# Substitutions in a nanobody against the phosphocarrier protein NPr

The target was the phosphocarrier protein NPr from Planctomyces sp. SH-PL14, possibly a single domain of it. The site was a mostly helical surface with adjoining loops.

Target sequence: MSETMTLNRTVTVVNENGLHMIPCSLMVRLIKDFQGDVRLSNGQHEADCKSMFDLLQLAAAPGTTLSLTVTGEQAEIMAEQISRFFENGFKLES

Starting nanobody (VHH): QVQLVESGGGLVQAGGSLRLSCVVSGSVSSLNVTGWYRQAPGKQRELVAAIDSVDTTYYVDSVKGRFTISKDNAKKTVYLQMNSLKPEDTADYFCNLEQRGDGVSNVWGQGTQVTVSS

Structure prediction before any mutation:
Amino acid sequence: MSETMTLNRTVTVVNENGLHMIPCSLMVRLIKDFQGDVRLSNGQHEADCKSMFDLLQLAAAPGTTLSLTVTGEQAEIMAEQISRFFENGFKLES
Amino acid sequence: QVQLVESGGGLVQAGGSLRLSCVVSGSVSSLNVTGWYRQAPGKQRELVAAIDSVDTTYYVDSVKGRFTISKDNAKKTVYLQMNSLKPEDTADYFCNLEQRGDGVSNVWGQGTQVTVSS
């Protein structure tokens, strides 16, 4: 097994207001300690998920399907956490 | 309703400092992000700095190390400390509050002008 894995997932924006400042800030917080790379693509633009400014440029509206690419050690765990984040409408579990 | 009032703008020479204030009135939910945006004449409004409800801060690369966003919850005020100002920092600066409550709301202030002369 290589040190680095790349996983691809499809995620969907389910909240009413899409990927605006609050979801972007929570995304950055969710992945801040991950040592790998996390990317989201709307098919035209690719965002580095460690950058709030990149995420905002996606302008992902409700119902938008995005391609998630996670590269790194334990990428499967990170991809699952991000998938749940999208599924919960960008709410952190309390 | 939530209202934002900016202050602290003015004329300053390059290399100088200003501190902008954004006073928030009304009820703000515990999940919020406050941002400072700026707009130069003929340009689009751009996000400069943001601070979230757990005090994580974000900066555009052009202001990192020079600008500091902070807040004082007791005074319901968000600050932008701008040091080492450059002529290219000249713009109208706007405070924006985004919050999640009964629904997401997005509120803007009236803006405060910052002019940096050489």

Every structure and binding effect described here was computed, not measured. Numbering runs sequentially along each chain rather than following an antibody scheme.

Initially, the binder's CDR1 lay against target Met21 and Ile22, CDR2 met target Ser25, Val28, Arg29 and Met52, and CDR3 reached the region around target His20. Binder framework residues Leu47 and Val60 covered target Phe53.

## Round 1: p.Glu98Thr and p.Val104Ser

In CDR3, Glu98 hydrogen-bonded to target His20 and the backbone of Met21 and Ile22, while binder Val104 grazed target Asn17 and His20. Once p.Glu98Thr and p.Val104Ser were introduced, the nanobody became a weaker predicted binder.

The variant could not be placed reliably. Threonine was probably too short for glutamate's hydrogen bonds, although either substitution could have contributed.

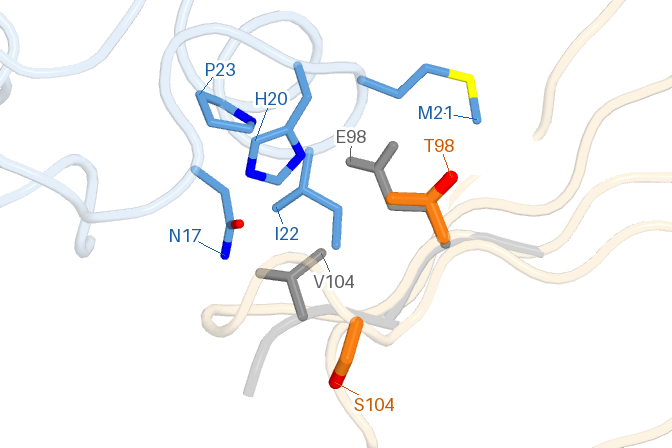
Substitutions p.Glu98Thr and p.Val104Ser are overlaid on the earlier pose, with old side chains gray, new ones orange, and target residues including Asn17, His20, Met21 and Ile22 blue. Dashes in these pictures mark polar contacts in a single prediction; some don't hold up in repeat predictions, and the text doesn't count them.

## Round 2: p.Asp52Lys and p.Tyr58Leu

In CDR2, Asp52 formed a salt bridge with target Arg29. Binder Tyr58 rested on target Ser25, Val28 and Met52 and hydrogen-bonded to that serine's backbone. The binder was modified through p.Asp52Lys and p.Tyr58Leu, and its predicted affinity fell.

No dependable arrangement emerged. Lysine may have repelled the arginine, and leucine lacked tyrosine's ring and hydroxyl, but these effects were not separated.

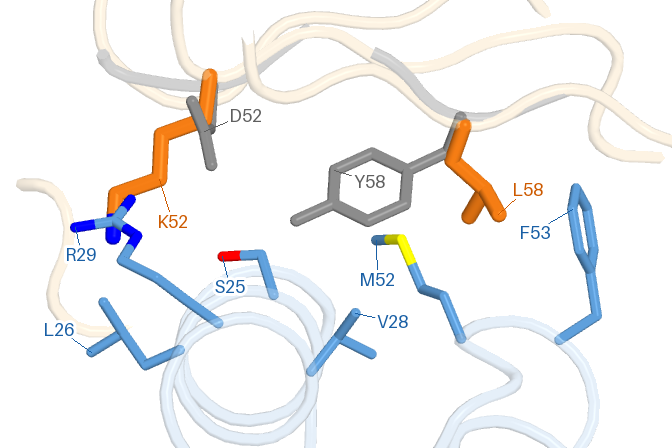
Substitutions p.Asp52Lys and p.Tyr58Leu are overlaid on the earlier pose near target Ser25, Val28, Arg29 and Met52.

## Round 3: p.Tyr58Asp and p.Glu98Gln

This pair replaced the binder's tyrosine beside target Ser25 and its glutamate beside target His20. For p.Tyr58Asp with p.Glu98Gln, binding was expected to fall.

The new contacts were uncertain. Aspartate offered little packing surface, while glutamine kept glutamate's length without its charge, and either could have mattered.

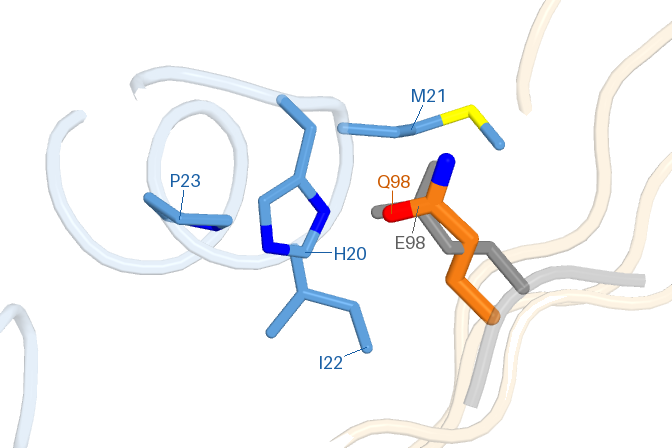
Substitution p.Glu98Gln is shown with target His20, Met21, Ile22 and Pro23.

## Round 4: p.Glu98Asp

Binder Glu98, which bonded to target His20 and the adjacent backbone, was now changed alone. The predicted outcome for p.Glu98Asp, against the best design so far, was a loss.

The model gave no trustworthy placement. Aspartate keeps the charge but is one methylene shorter, which suggested that the carboxylate needed glutamate's reach.

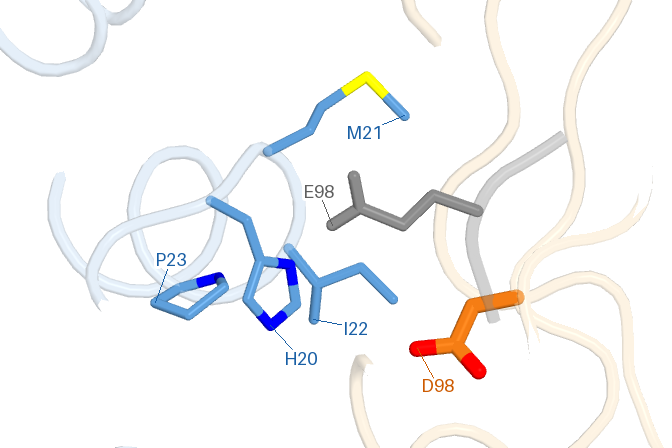
Substitution p.Glu98Asp is shown with target His20, Met21, Ile22 and Pro23.

## Round 5: p.Asn32Ile and p.Arg100Gln

Asn32 in CDR1 only brushed target Ile22. Arg100 in CDR3 leaned on that residue and hydrogen-bonded to the backbone of target Phe90. The variant with p.Asn32Ile and p.Arg100Gln brought no clear predicted gain or loss and was set aside.

Binder Ile32 remained peripheral, and Gln100 merely skimmed target His20 and Ile22. The arginine's contacts therefore seemed dispensable, unless the substitutions offset each other.

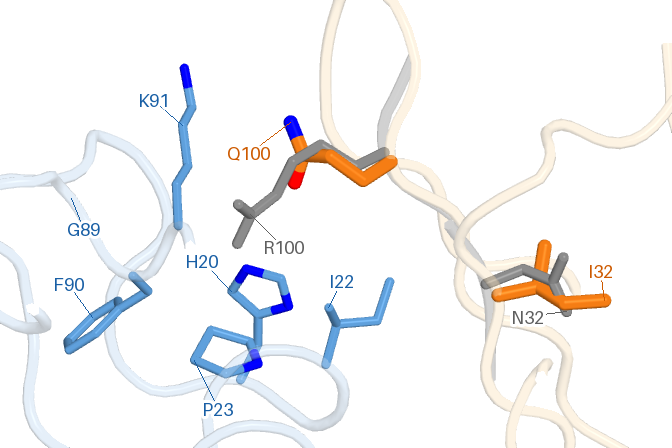
Substitutions p.Asn32Ile and p.Arg100Gln appear with target His20, Ile22 and Phe90.

## Round 6: p.Tyr58Lys

Binder Tyr58 still lay across target Ser25, Val28 and Met52. Once p.Tyr58Lys was introduced, the nanobody was predicted to bind more weakly.

Its position on the target was unresolved. A flexible, charged chain was probably a poor replacement for a ring on this largely nonpolar patch.

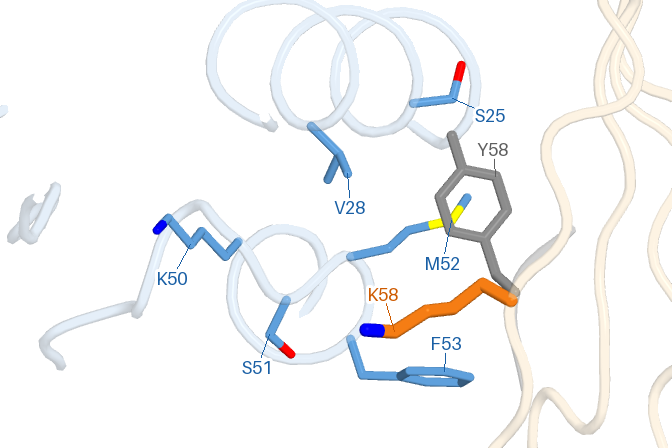
Substitution p.Tyr58Lys is overlaid on the earlier pose near target Ser25, Val28, Met52 and Phe53.

## Round 7: p.Val33Leu and p.Arg100Asn

Val33 in CDR1 sat against target Met21 and Ile22, and binder Arg100 contacted target Ile22 and Phe90. With the binder modified through p.Val33Leu and p.Arg100Asn, computed affinity dropped.

No reliable contacts could be read. Since round 5 had tolerated losing the arginine, leucine's shape was a plausible cause, though asparagine could not be excluded.

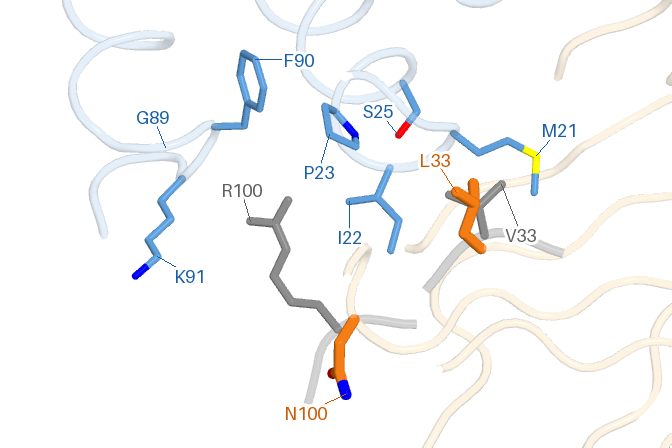
Substitutions p.Val33Leu and p.Arg100Asn are overlaid on the earlier pose near target Met21, Ile22 and Phe90.

## Round 8: p.Leu31Ser and p.Val54Asp

Leu31 in CDR1 pressed against target Ile22, while Val54 in CDR2 just reached target Arg29. For p.Leu31Ser with p.Val54Asp, the model expected binding to fall, leaving the starting nanobody as the best design so far.

The complex was poorly defined. Losing leucine's hydrophobic contact may have outweighed any attraction between aspartate and the arginine.

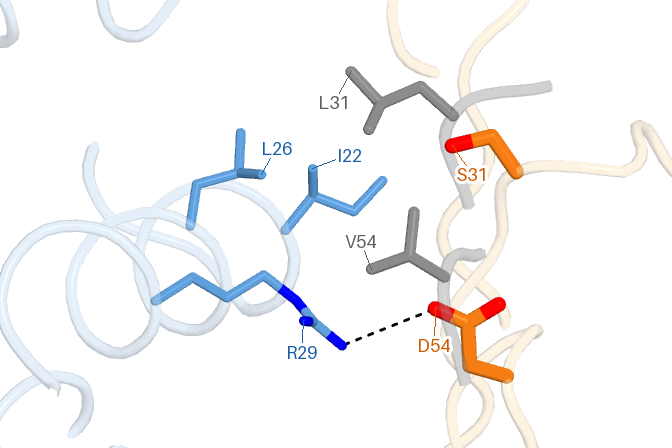
Substitutions p.Leu31Ser and p.Val54Asp appear with target Ile22, Leu26 and Arg29.

## Round 9: p.Tyr58His

Histidine replaced the binder's tyrosine over target Ser25, Val28 and Met52. The predicted outcome for p.Tyr58His, against the best design so far, was a gain, and it was carried forward.

His58 gave up the backbone hydrogen bond but nestled against target Val28, Met52 and Phe53, while binder Asp52 gained a hydrogen bond to target Ser25. A smaller ring may have preserved packing while letting CDR2 settle better.

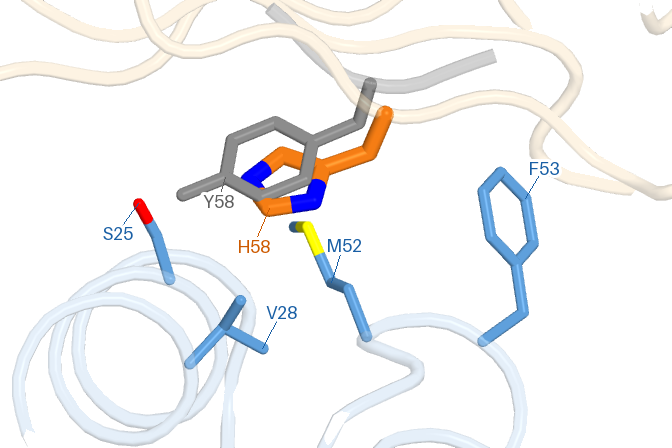
Substitution p.Tyr58His is shown with target Ser25, Val28, Met52 and Phe53.

## Round 10: p.Ala50Lys

Ala50 in CDR2 touched target Met52. The p.Ala50Lys variant was one to drop, with far worse predicted binding.

It found no convincing placement. Lysine probably brought too much bulk and an unpaired charge into a tight, nonpolar space.

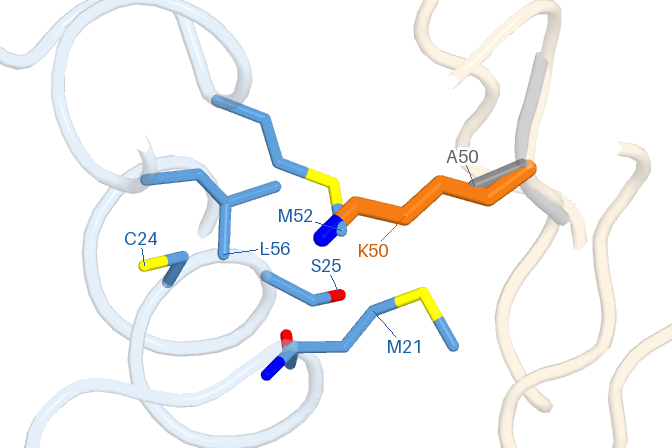
Substitution p.Ala50Lys is overlaid on the earlier pose near target Met21, Ser25, Met52 and Leu56.

## Round 11: p.Glu98Met and p.Val104Thr

Binder Glu98 retained its hydrogen bonds around target His20, and binder Val104 now rested on target Asn17 and His20. Once p.Glu98Met and p.Val104Thr were introduced, the nanobody became a far weaker predicted binder.

The bound geometry was uncertain. Methionine has length but cannot reproduce a carboxylate's hydrogen bonds, a likely cause to which threonine may have added.

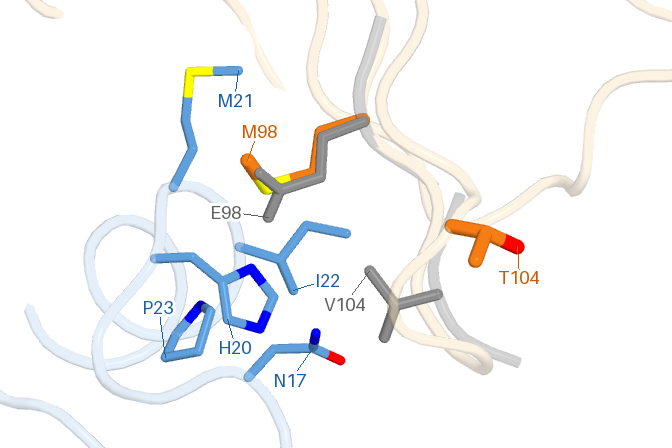
Substitutions p.Glu98Met and p.Val104Thr are overlaid on the earlier pose near target Asn17, His20, Met21 and Ile22.

## Round 12: p.Leu31Phe

Binder Leu31 by now contacted target Ile22 and Leu26. The binder was modified through p.Leu31Phe, and its predicted affinity fell.

No dependable structure showed why. A larger, rigid ring may have fitted these aliphatic neighbors less well than leucine.

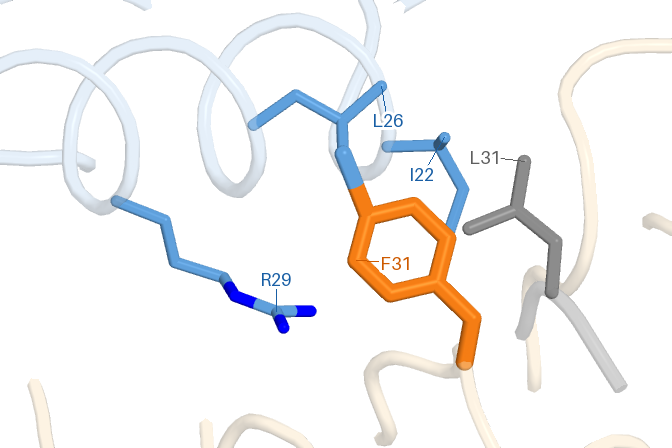
Substitution p.Leu31Phe is shown with target Ile22, Leu26 and Arg29.

## Round 13: p.Val33Ile and p.Arg100Glu

Binder Val33 lay on target Met21 and Ile22, while binder Arg100 met target Ile22 and the Phe90 backbone. For p.Val33Ile with p.Arg100Glu, binding was expected to rise greatly, and both were kept.

Ile33 retained valine's partners, and Glu100 hydrogen-bonded to target His20. Binder Asp52 and His58 closed onto target Ser25, with His58 adding a hydrogen bond. The salt bridge to target Arg29 disappeared, as did binder Ala50's contact with target Met52.

Unlike leucine, isoleucine adds bulk while keeping valine's beta branch, which may have suited this surface. The glutamate's new bond could also have helped, so neither substitution earned sole credit.

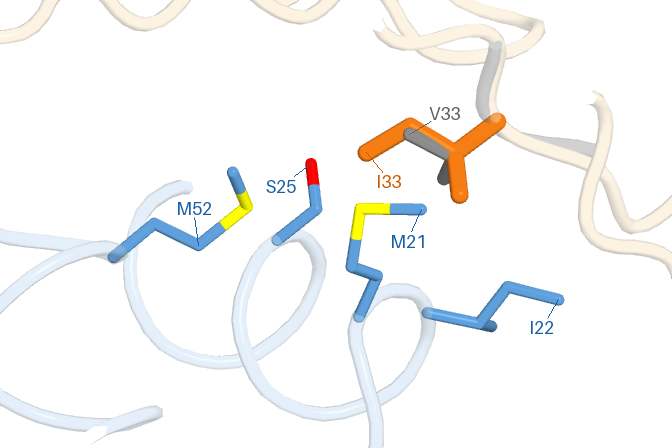
Substitution p.Val33Ile is shown with target Met21, Ile22, Ser25 and Met52.

## Round 14: p.Val54Ala and p.Thr56Ile

In CDR2, Val54 now leaned on target Arg29, while Thr56 hardly reached target Ser25 and Arg29. The computed outcome for p.Val54Ala with p.Thr56Ile was a binding gain over the best design so far, and both were retained.

Ala54 and Ile56 each contacted target Arg29, and binder Leu31 picked up target Leu26. Arginine's aliphatic stem can support hydrophobic packing, which may have favored isoleucine, although the substitutions were not tested separately.

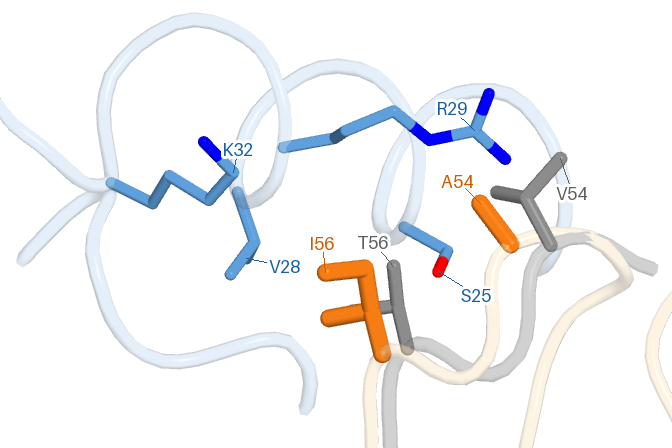
Substitutions p.Val54Ala and p.Thr56Ile appear with target Ser25, Val28, Arg29 and Lys32.

## Round 15: p.Ala54Phe and p.Tyr59Met

In CDR2, Ala54 touched target Arg29, and Tyr59 grazed target Phe53. The variant with p.Ala54Phe and p.Tyr59Met was a keeper, predicted to bind better.

Phe54 spanned target Leu26, Arg29 and Leu92, whereas binder Met59 stayed marginal. The ring's broader coverage seemed the likelier explanation, though no variant isolated it.

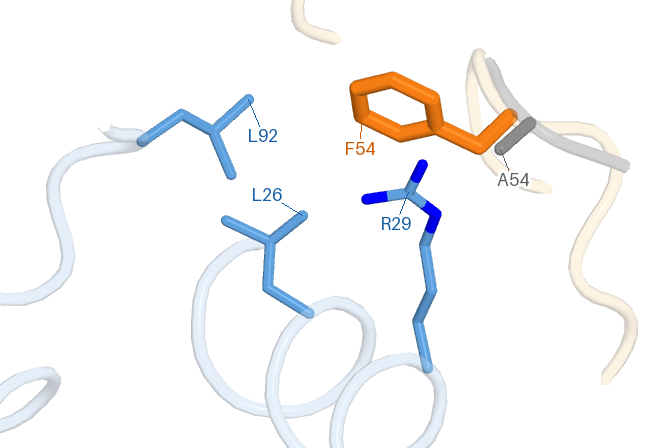
Substitution p.Ala54Phe is shown with target Leu26, Arg29 and Leu92.

## Round 16: p.Ile56Glu

Binder Ile56 lay against target Arg29 and Lys32. Once p.Ile56Glu was introduced, the nanobody became a weaker predicted binder, so isoleucine stayed.

Glu56 formed salt bridges with both basic residues, and binder Tyr37 and Ala50 gained contacts with target Met21 and Met52, respectively. However, binder Asp52 lost its hydrogen bond and packing with target Ser25, and binder Phe54 lost target Leu92. The salt bridges probably did not repay those losses and the cost of desolvating the charges.

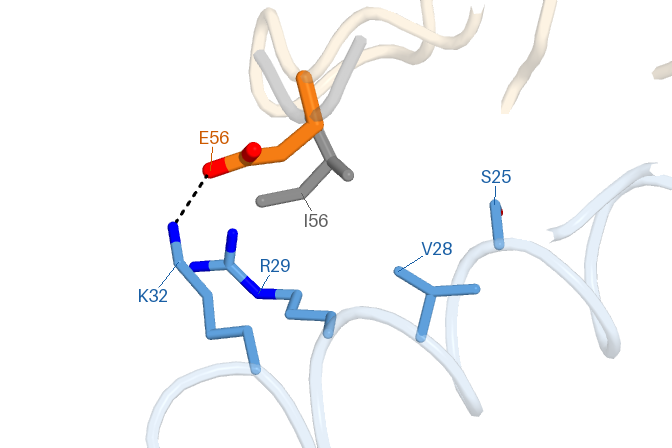
Substitution p.Ile56Glu is shown with target Ser25, Val28, Arg29 and Lys32.

## The resulting design

The overall best came from round 15 and was predicted to bind far better than the start, with a confidently modelled interface. It carried p.Val33Ile, p.Val54Phe, p.Thr56Ile, p.Tyr58His, p.Tyr59Met and p.Arg100Glu.

Final sequence: QVQLVESGGGLVQAGGSLRLSCVVSGSVSSLNITGWYRQAPGKQRELVAAIDSFDITHMVDSVKGRFTISKDNAKKTVYLQMNSLKPEDTADYFCNLEQEGDGVSNVWGQGTQVTVSS

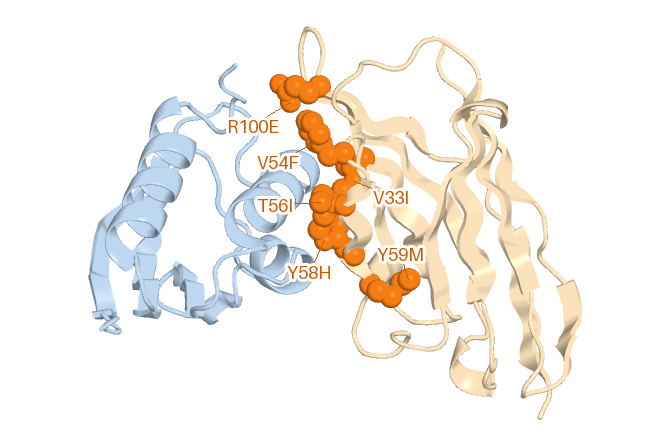
The whole final complex shows the target in pale blue, the binder in pale orange, and side chains that differ from the start as orange spheres.

## What this target wants from a binder

The predictions favored glutamate at binder position 98, long enough to hydrogen-bond to target His20 and the neighboring backbone. Around it, they favored aliphatic packing, with binder Leu31 and Ile33 covering the target's Met21 and Ile22 patch. Binder Leu47 and Val60 covered target Phe53 but were never varied.

In CDR2, they favored a compact ring, His58, over target Val28, Met52 and Phe53, with both it and binder Asp52 hydrogen-bonding to target Ser25. Hydrophobic Phe54 and Ile56 suited the surface around target Arg29, although these, like binder Ile33 and Glu100, arrived in paired substitutions.

On the binder, the predictions argued against shortening Glu98, placing lysine at 50 or 58, or enlarging Leu31 to phenylalanine. Even beside the target's arginine and lysine, they preferred hydrophobic packing at position 56 to a complementary charge.